A phenylalanine on a helix of the target, a transcriptional regulatory protein from Lactobacillales, lay ringed by side chains from CDR1 and CDR2 of the starting nanobody, while CDR3 reached across to a neighbouring loop.

Target: AATNILIVEDDPMVQFIHRNYLEKIGTFDTIYSSETIADAKKLLASRSIQLVLLAIRLKDGNGIDFLTDLRRTKQTVDVILITAANEVNIVNDALHLGVIDYLIKPFTLERFEKSIQRYRTK

Starting nanobody: QLQLVESGGGLVQAGGSMRLSCAASGSISGYMMGWHRQAPGKQRELVAAIYSRDGEYDDSVKGRFTISRDNTKNTVYLQMNSLKVEDTAVYYCARLSERIIYELDYWGQGTQVTVSS

Computed backbone of the complex, before any changes:
């Protein structure tokens, strides 16, 4: 089955870095990108997306609020959170919303692959 | 150890063009490469990155700068067009780490670009 991924990240250079690491892992069909929550919502409504890499701080809001909205509207998309070290308490509050994993920046490619593996084996 | 040596900097008039080169002492094939700049009193910032054939740019240079590479010559280039005074900086070539995301493995000593009005 197709695995399409959405990167939600407001820094296009960070998006580019994540995209190229996902391409090196090499098991995804389409990699979408969004700088904003608003654009992420549009993509989720119009495209088949199975996995979202979600930053917590975004130009137009908080990634946890976005995740809350997804679960309230019963979106089944799997989510991996990407967080800064000083945001770990926010992640604990979000565990009830159902995420596959969370990655604390900076992280290794090996750690990134492990999160993808968790998605695949769930 | 990989060595990166930047060249091509100098003085240029606003609106002009300049091409920077980065010669690597070994293979850069398969690595993400980038150009960073540091203006006086400012933090170093990544302005362009390239993986394979595709490049991405900071908003401040998008449409004006083009990053490219020649893996057979182990060289990375930065074509800078429509230069502005605010582009004045020391420009550094760097290889991005594949082990620790967001970190650099190697970087050069830099080349000065000065844009006069």
């Amino acid at each position: 089955a197709a695995t399409n991924i959405l990167i939600v990240e407001d820094d296009p250079m960070v998006q580019f870095i994540h995209r190229n690491y996902l391409e090196k892992i090499g098991t995804f069909d389409t990699i979408y990108s969004s700088e904003t929550i608003a654009d992420a919502k549009k993509l989720l409504a119009s495209r088949s997306i199975q996995l979202v890499l979600l930053a917590i701080r975004l130009k137009d809001g908080n990634g946890i609020d976005f995740l809350t909205d997804l679960r309230r509207t019963k979106q089944t998309v799997d989510v991996i959170l990407i967080t800064a070290a000083n945001e770990v308490n926010i992640v604990n509050d979000a565990l009830h919303l159902g995420v596959i994993d969370y990655l604390i920046k900076p992280f290794t490619l090996e750690r990134f692959e492990k999160s993808i593996q968790r998605y695949r084996t769930k | 150890q990989l060595q990166l040596v930047e060249s091509g900097g100098g003085l240029v008039q606003a609106g002009g063009s300049m091409r920077l080169s980065c010669a690597a002492s070994g293979s850069i094939s398969g690595y993400m490469m980038g150009w960073h700049r540091q203006a006086p009193g400012k933090q170093r910032e990544l302005v362009a990155a390239i993986y394979s054939r595709d490049g991405e740019y900071d908003d401040s240079v998008k449409g004006r700068f083009t990053i490219s590479r020649d893996n057979t010559k182990n060289t990375v280039y930065l074509q800078m067009n429509s230069l502005k005074v605010e582009d004045t900086a020391v420009y550094y070539c760097a290889r991005l780490s594949e082990r620790i995301i967001y970190e650099l493995d190697y970087w050069g000593q830099g080349t000065q670009v000065t844009v006069s009005s």

Nothing here was measured: the complexes were predicted, and effects on binding were inferred by scoring their interfaces. Numbering runs sequentially along each chain. Each variant was made from the incumbent, the best nanobody so far.

## Variant 1

The swaps p.Tyr51Leu + p.Leu96Thr altered CDR2 and CDR3. Tyr51 had lain against target Phe16, Asn20 and Lys24, hydrogen-bonding to the lysine, and Leu96 against target Ile17. The variant was inferior by the score. No reliable pose emerged, so lost packing at either position was only a possible cause.

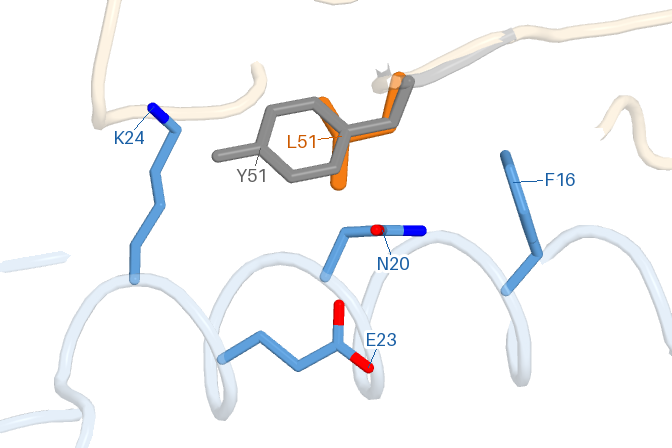
The p.Tyr51Leu swap overlaid on the incumbent's pose, old side chain gray, new orange, and target Phe16, Asn20 and Lys24 blue. The close-ups each come from a single predicted structure, whose polar contacts are dashed; a bond that most other predictions lack is treated as absent in the text.

## Variant 2

In p.Ala49Leu + p.Tyr102Val, the CDR2 alanine had touched target Phe16. The CDR3 tyrosine had nestled among target Val14, Ile17, His18, Lys105 and Pro106, hydrogen-bonded to the histidine. The pair was predicted to be damaging. Its placement was uncertain, but valine was probably too short to fill the tyrosine's space.

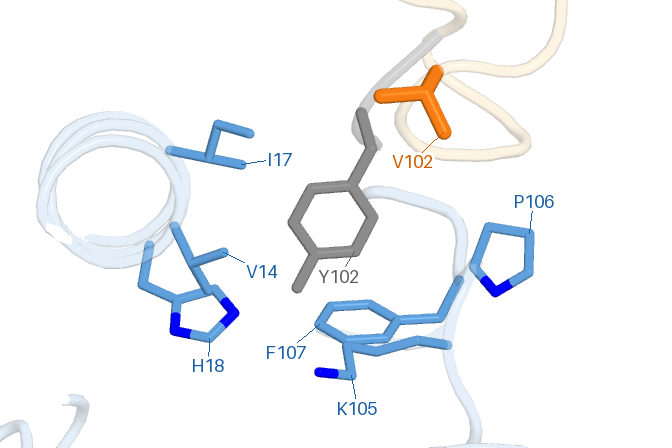
The p.Tyr102Val swap among target Ile17, His18 and Lys105.

## Variant 3

With p.Tyr51Ser + p.Tyr102Asp, the nanobody gave up the rings facing target Phe16 and His18, respectively. By the score, it was inferior to the start. Its contacts were unresolved; small polar residues may have covered these hydrophobic surfaces poorly.

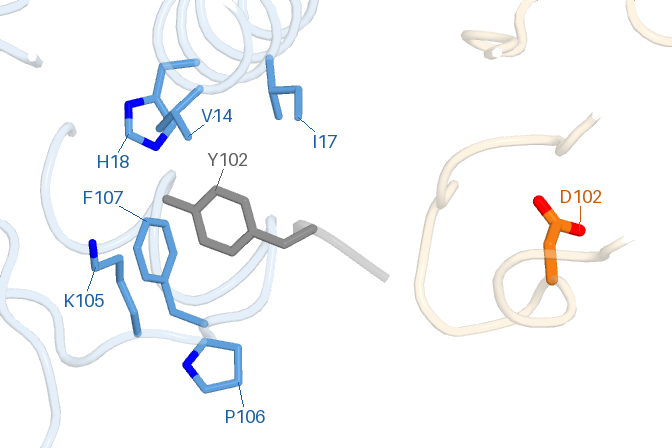
The p.Tyr102Asp swap overlaid near target Ile17, His18 and Lys105.

## Variant 4

Next came p.Glu56Met + p.Ser97Val. In CDR2, Glu56 had rested on target Pro12, Met13 and Phe16; in CDR3, the Ser97 backbone had hydrogen-bonded to target Tyr21. These swaps were predicted to be damaging. Both added hydrophobicity, but without a dependable pose neither could be singled out.

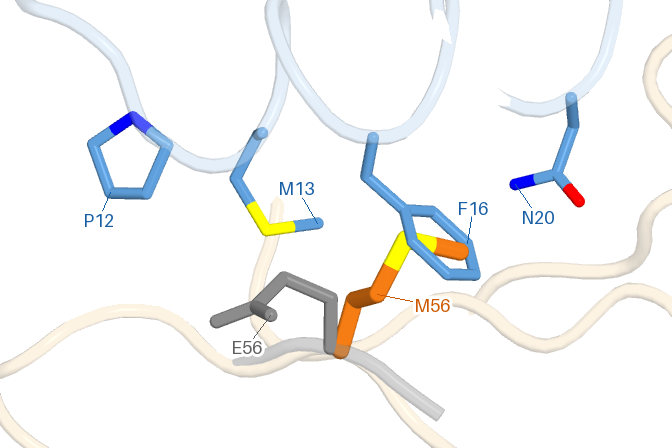
The p.Glu56Met swap overlaid near target Pro12, Met13 and Phe16.

## Variant 5

The pair p.Ile50Asp + p.Ser97Ile replaced a CDR2 isoleucine that grazed target Phe16 and the serine bonded to target Tyr21. The score rated it inferior. No clear pose was found; perhaps aspartate disturbed the nanobody's own packing, or a branched residue at 97 distorted CDR3.

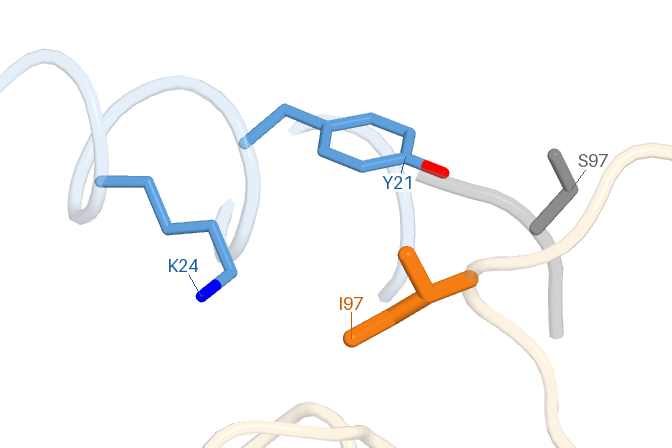
The p.Ser97Ile swap overlaid near target Tyr21 and Lys24.

## Variant 6

Both swaps in p.Arg99Gly + p.Glu103Asp fell in CDR3. Arg99 had shared a backbone hydrogen bond with target Leu109, whereas Glu103 had no consistent partner. The result was inferior by the score, and the start remained the incumbent. The pose was uncertain, though glycine might have loosened the loop.

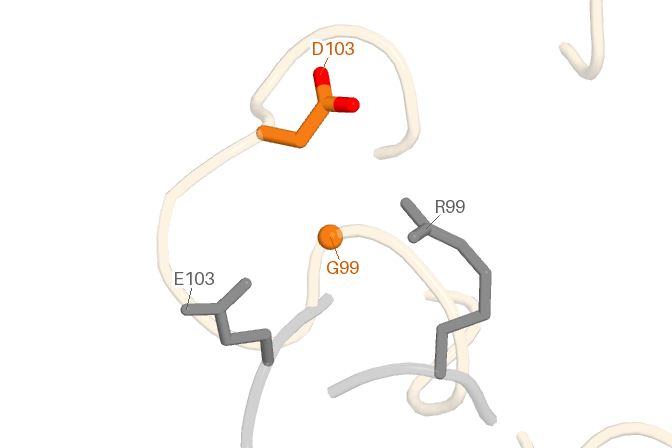
The p.Arg99Gly + p.Glu103Asp swaps overlaid, with no target residue close enough to draw.

## Variant 7

In CDR2, p.Tyr51Asn + p.Asp54Gly removed the ring spanning target Phe16, Asn20 and Lys24, and an aspartate that skimmed Phe16. Far superior by the score, this became the incumbent. Asn51 still met Phe16 and hydrogen-bonded to Asn20, while binder Arg53 gained a salt bridge to target Glu23. A compact amide may have suited the helix, or removing the adjacent acid may have freed Arg53.

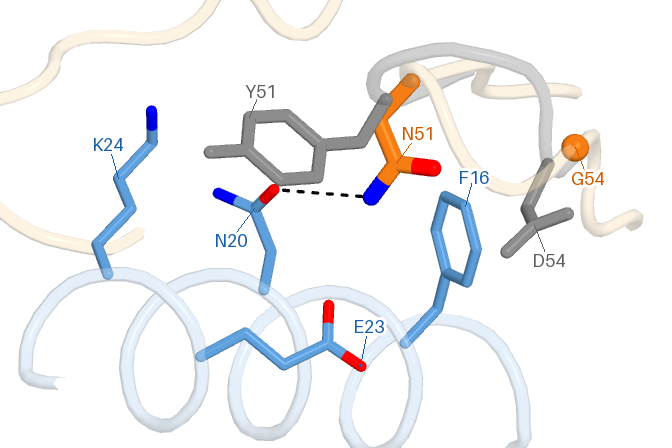
The p.Tyr51Asn + p.Asp54Gly swaps beside target Phe16, Asn20 and Glu23.

## Variant 8

The swaps p.Ala49Met + p.Gly55His enlarged two CDR2 residues at target Phe16, which the alanine had contacted and the glycine only brushed. They were predicted to be advantageous and were carried forward. Met49 reached target Met13, Phe16 and Ile17, His55 stayed peripheral, and binder Leu96 shifted from target Ile17 to Tyr21. Broader hydrophobic cover possibly helped, although methionine's share was not isolated.

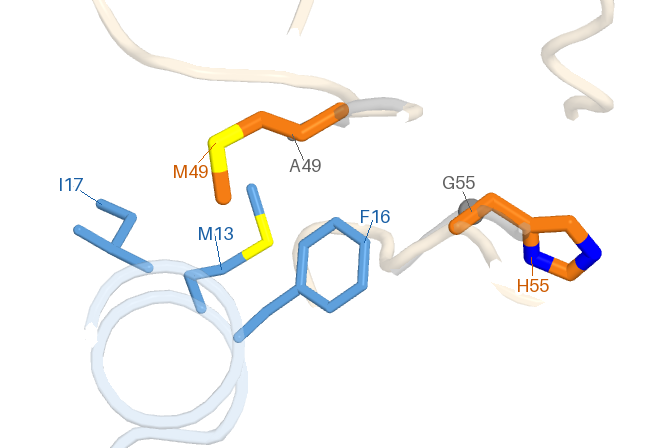
The p.Ala49Met + p.Gly55His swaps beside target Met13, Phe16 and Ile17.

## Variant 9

In p.Asn51Leu + p.Glu56Phe, hydrophobic residues replaced the amide bonded to target Asn20 and the acid lying on target Pro12, Met13 and Phe16. This was far inferior by the score. Phe56 kept the same neighbours, and Leu51 touched Phe16 and Asn20 without the hydrogen bond. That loss, or the bulk at 56, could have been responsible.

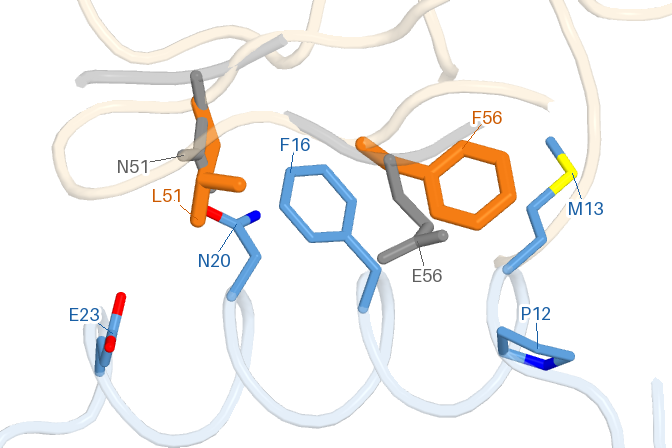
The p.Asn51Leu + p.Glu56Phe swaps against target Met13, Phe16 and Asn20.

## Variant 10

Before p.Met32Asn + p.Tyr102Phe, the CDR1 methionine had covered target Phe16, Ile17 and Asn20, and the tyrosine had hydrogen-bonded to target His18. The combination was predicted to be severely damaging. It gave no trustworthy pose, but losing either methionine's packing or tyrosine's hydroxyl was a plausible cause.

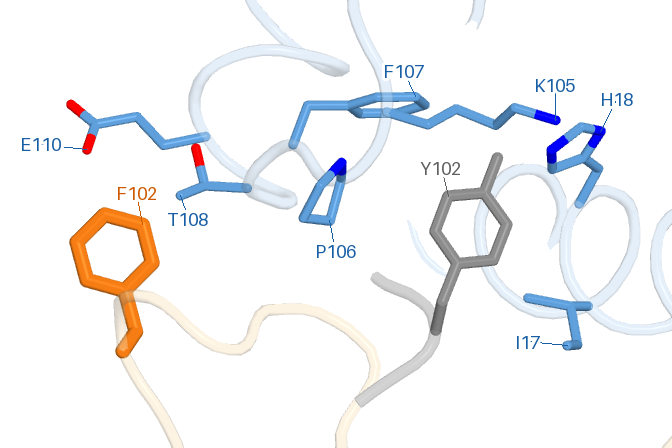
The p.Tyr102Phe swap overlaid near target Ile17, His18 and Phe107.

## Variant 11

The pair p.Met49Ala + p.Leu104Trp trimmed the methionine lying across target Met13, Phe16 and Ile17, and enlarged a CDR3 leucine with no lasting target contact. It was superior by the score and took over as incumbent. Ala49 touched only Phe16, Trp104 just grazed Ile17, and binder Tyr102 lost target Pro106. These contacts did not explain the gain, but Met49 appeared dispensable here.

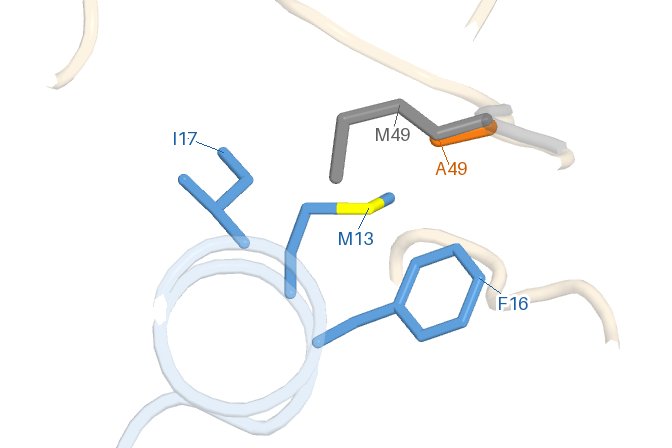
The p.Met49Ala swap beside target Met13, Phe16 and Ile17.

## Variant 12

With p.Met32Leu + p.His55Thr, the outgoing methionine had lain on target Phe16, Ile17 and Asn20, and the histidine had skimmed Phe16. The swaps were predicted to be tolerated, scoring about level, and were not kept. Leu32 preserved those contacts and Thr55 remained marginal, suggesting that another hydrophobic residue of similar size could serve at 32.

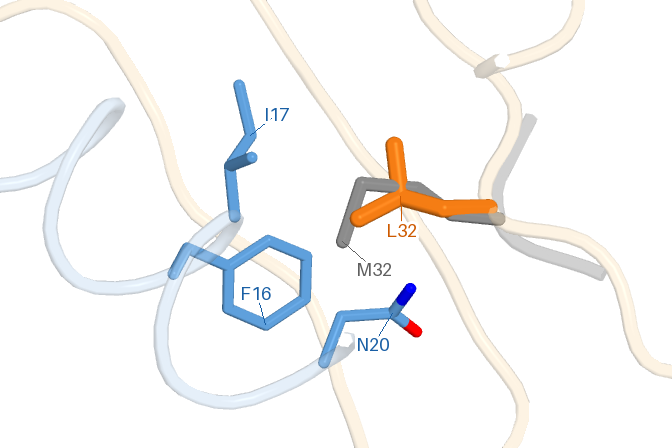
The p.Met32Leu swap against target Phe16, Ile17 and Asn20.

## Variant 13

In p.Gly54Met + p.Leu96Gln, the glycine had scarcely reached target Phe16, and the leucine had leaned on target Tyr21. The variant proved inferior by the score. Met54 contacted target Phe16 and Arg19, and Gln96 hydrogen-bonded to Tyr21. However, binder Glu98 lost its salt bridge to target Lys24, and binder Arg53 its packing against target Glu23, which perhaps outweighed the additions.

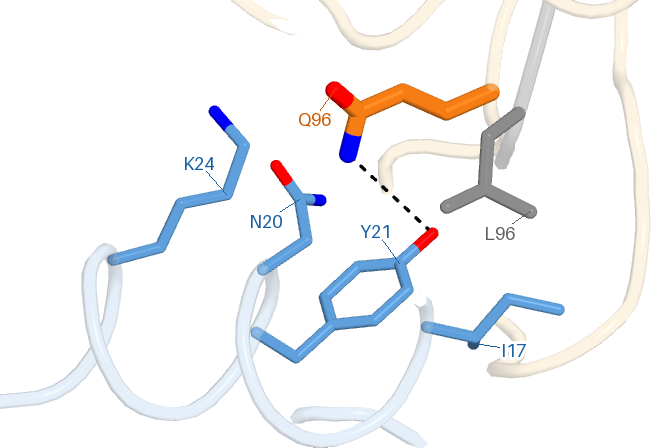
The p.Leu96Gln swap near target Ile17, Tyr21 and Lys24.

## Variant 14

The swaps p.Tyr57Ile + p.Ile101Tyr involved a CDR2 tyrosine brushing target Met13 and a CDR3 isoleucine seated among target Tyr21, Phe107, Leu109 and Phe112. The score was essentially unchanged, and the incumbent stayed. Tyr101 retained those neighbours and the backbone bond to Phe107, adding a hydrogen bond to target His18. The pocket apparently accommodated a ring, without net benefit in this pairing.

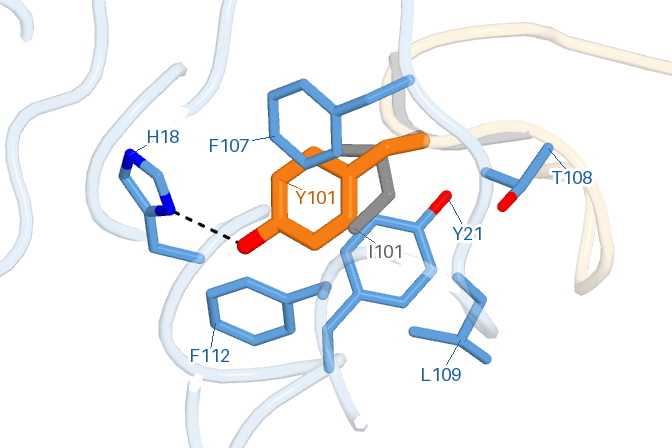
The p.Ile101Tyr swap among target His18, Tyr21, Phe107 and Phe112.

## Variant 15

Through p.Tyr102Phe + p.Trp104Gln, CDR3 gave up the hydroxyl bonded to target His18 and the indole at the fringe of target Ile17. This was predicted to be strongly damaging, and no convincing pose remained. A second large drop involving Phe102 implicated the hydroxyl, though another swap accompanied it each time.

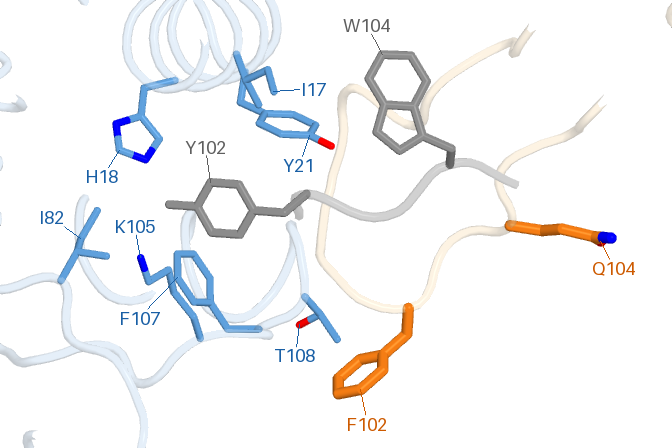
The p.Tyr102Phe + p.Trp104Gln swaps overlaid near target Ile17, His18 and Tyr21.

## Variant 16

In CDR2, p.Ile50Pro + p.Tyr57Lys replaced residues in only glancing contact with target Phe16 and Met13, respectively. By the score, the result was far inferior. It could not be placed reliably, and such slight contacts explained little; proline may have disrupted the strand supporting CDR2.

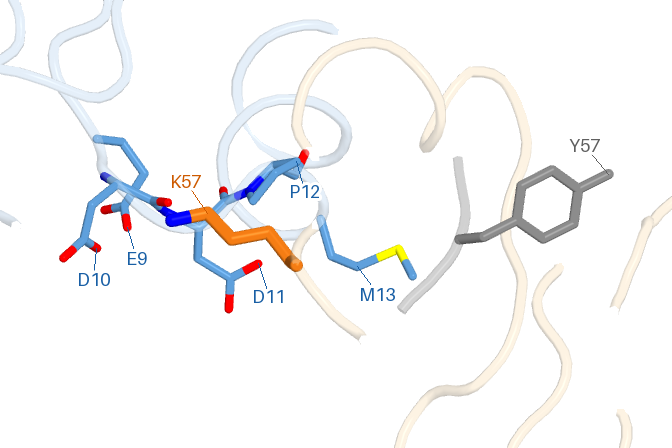
The p.Tyr57Lys swap overlaid near target Asp11, Pro12 and Met13.

## What the predictions favored

The best design was variant 11, far superior to the start by the score and with a confidently predicted interface. It carried p.Tyr51Asn + p.Asp54Gly + p.Gly55His + p.Leu104Trp.

Final nanobody: QLQLVESGGGLVQAGGSMRLSCAASGSISGYMMGWHRQAPGKQRELVAAINSRGHEYDDSVKGRFTISRDNTKNTVYLQMNSLKVEDTAVYYCARLSERIIYEWDYWGQGTQVTVSS

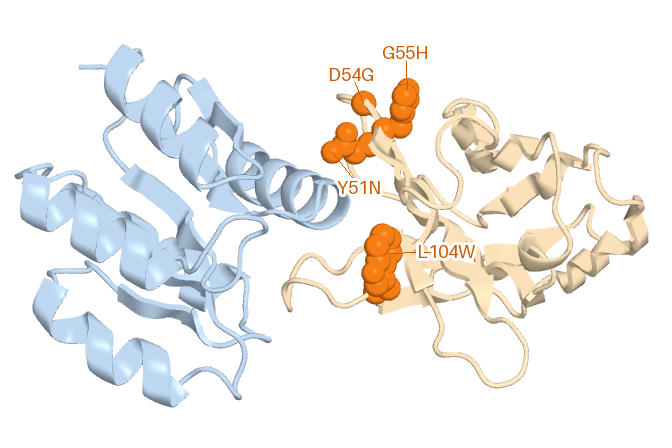
The final complex, target pale blue and nanobody pale orange, with side chains that differ from the start as orange spheres.

The predictions favored hydrophobic cover of target Met13, Phe16, Ile17 and Tyr21, supplied by binder Leu46, Ala49, Leu96 and methionine or leucine at 32. In CDR3 they favored isoleucine or tyrosine at 101, backbone bonds from 99 and 101 to target Leu109 and Phe107, and a tyrosine at 102 to bond with target His18. At the polar rim, binder Asn51, alongside a small Gly54, paired with target Asn20, while binder Arg53 and Glu98 complemented target Glu23 and Lys24.

Because swaps came in pairs, the warnings remained tentative. The predictions disfavored replacing binder Tyr102, and likewise leucine at 51, polar residues at 32 or 96, hydrophobic replacements for Glu56, branched residues at 97, glycine at 99, and aspartate or proline at 50.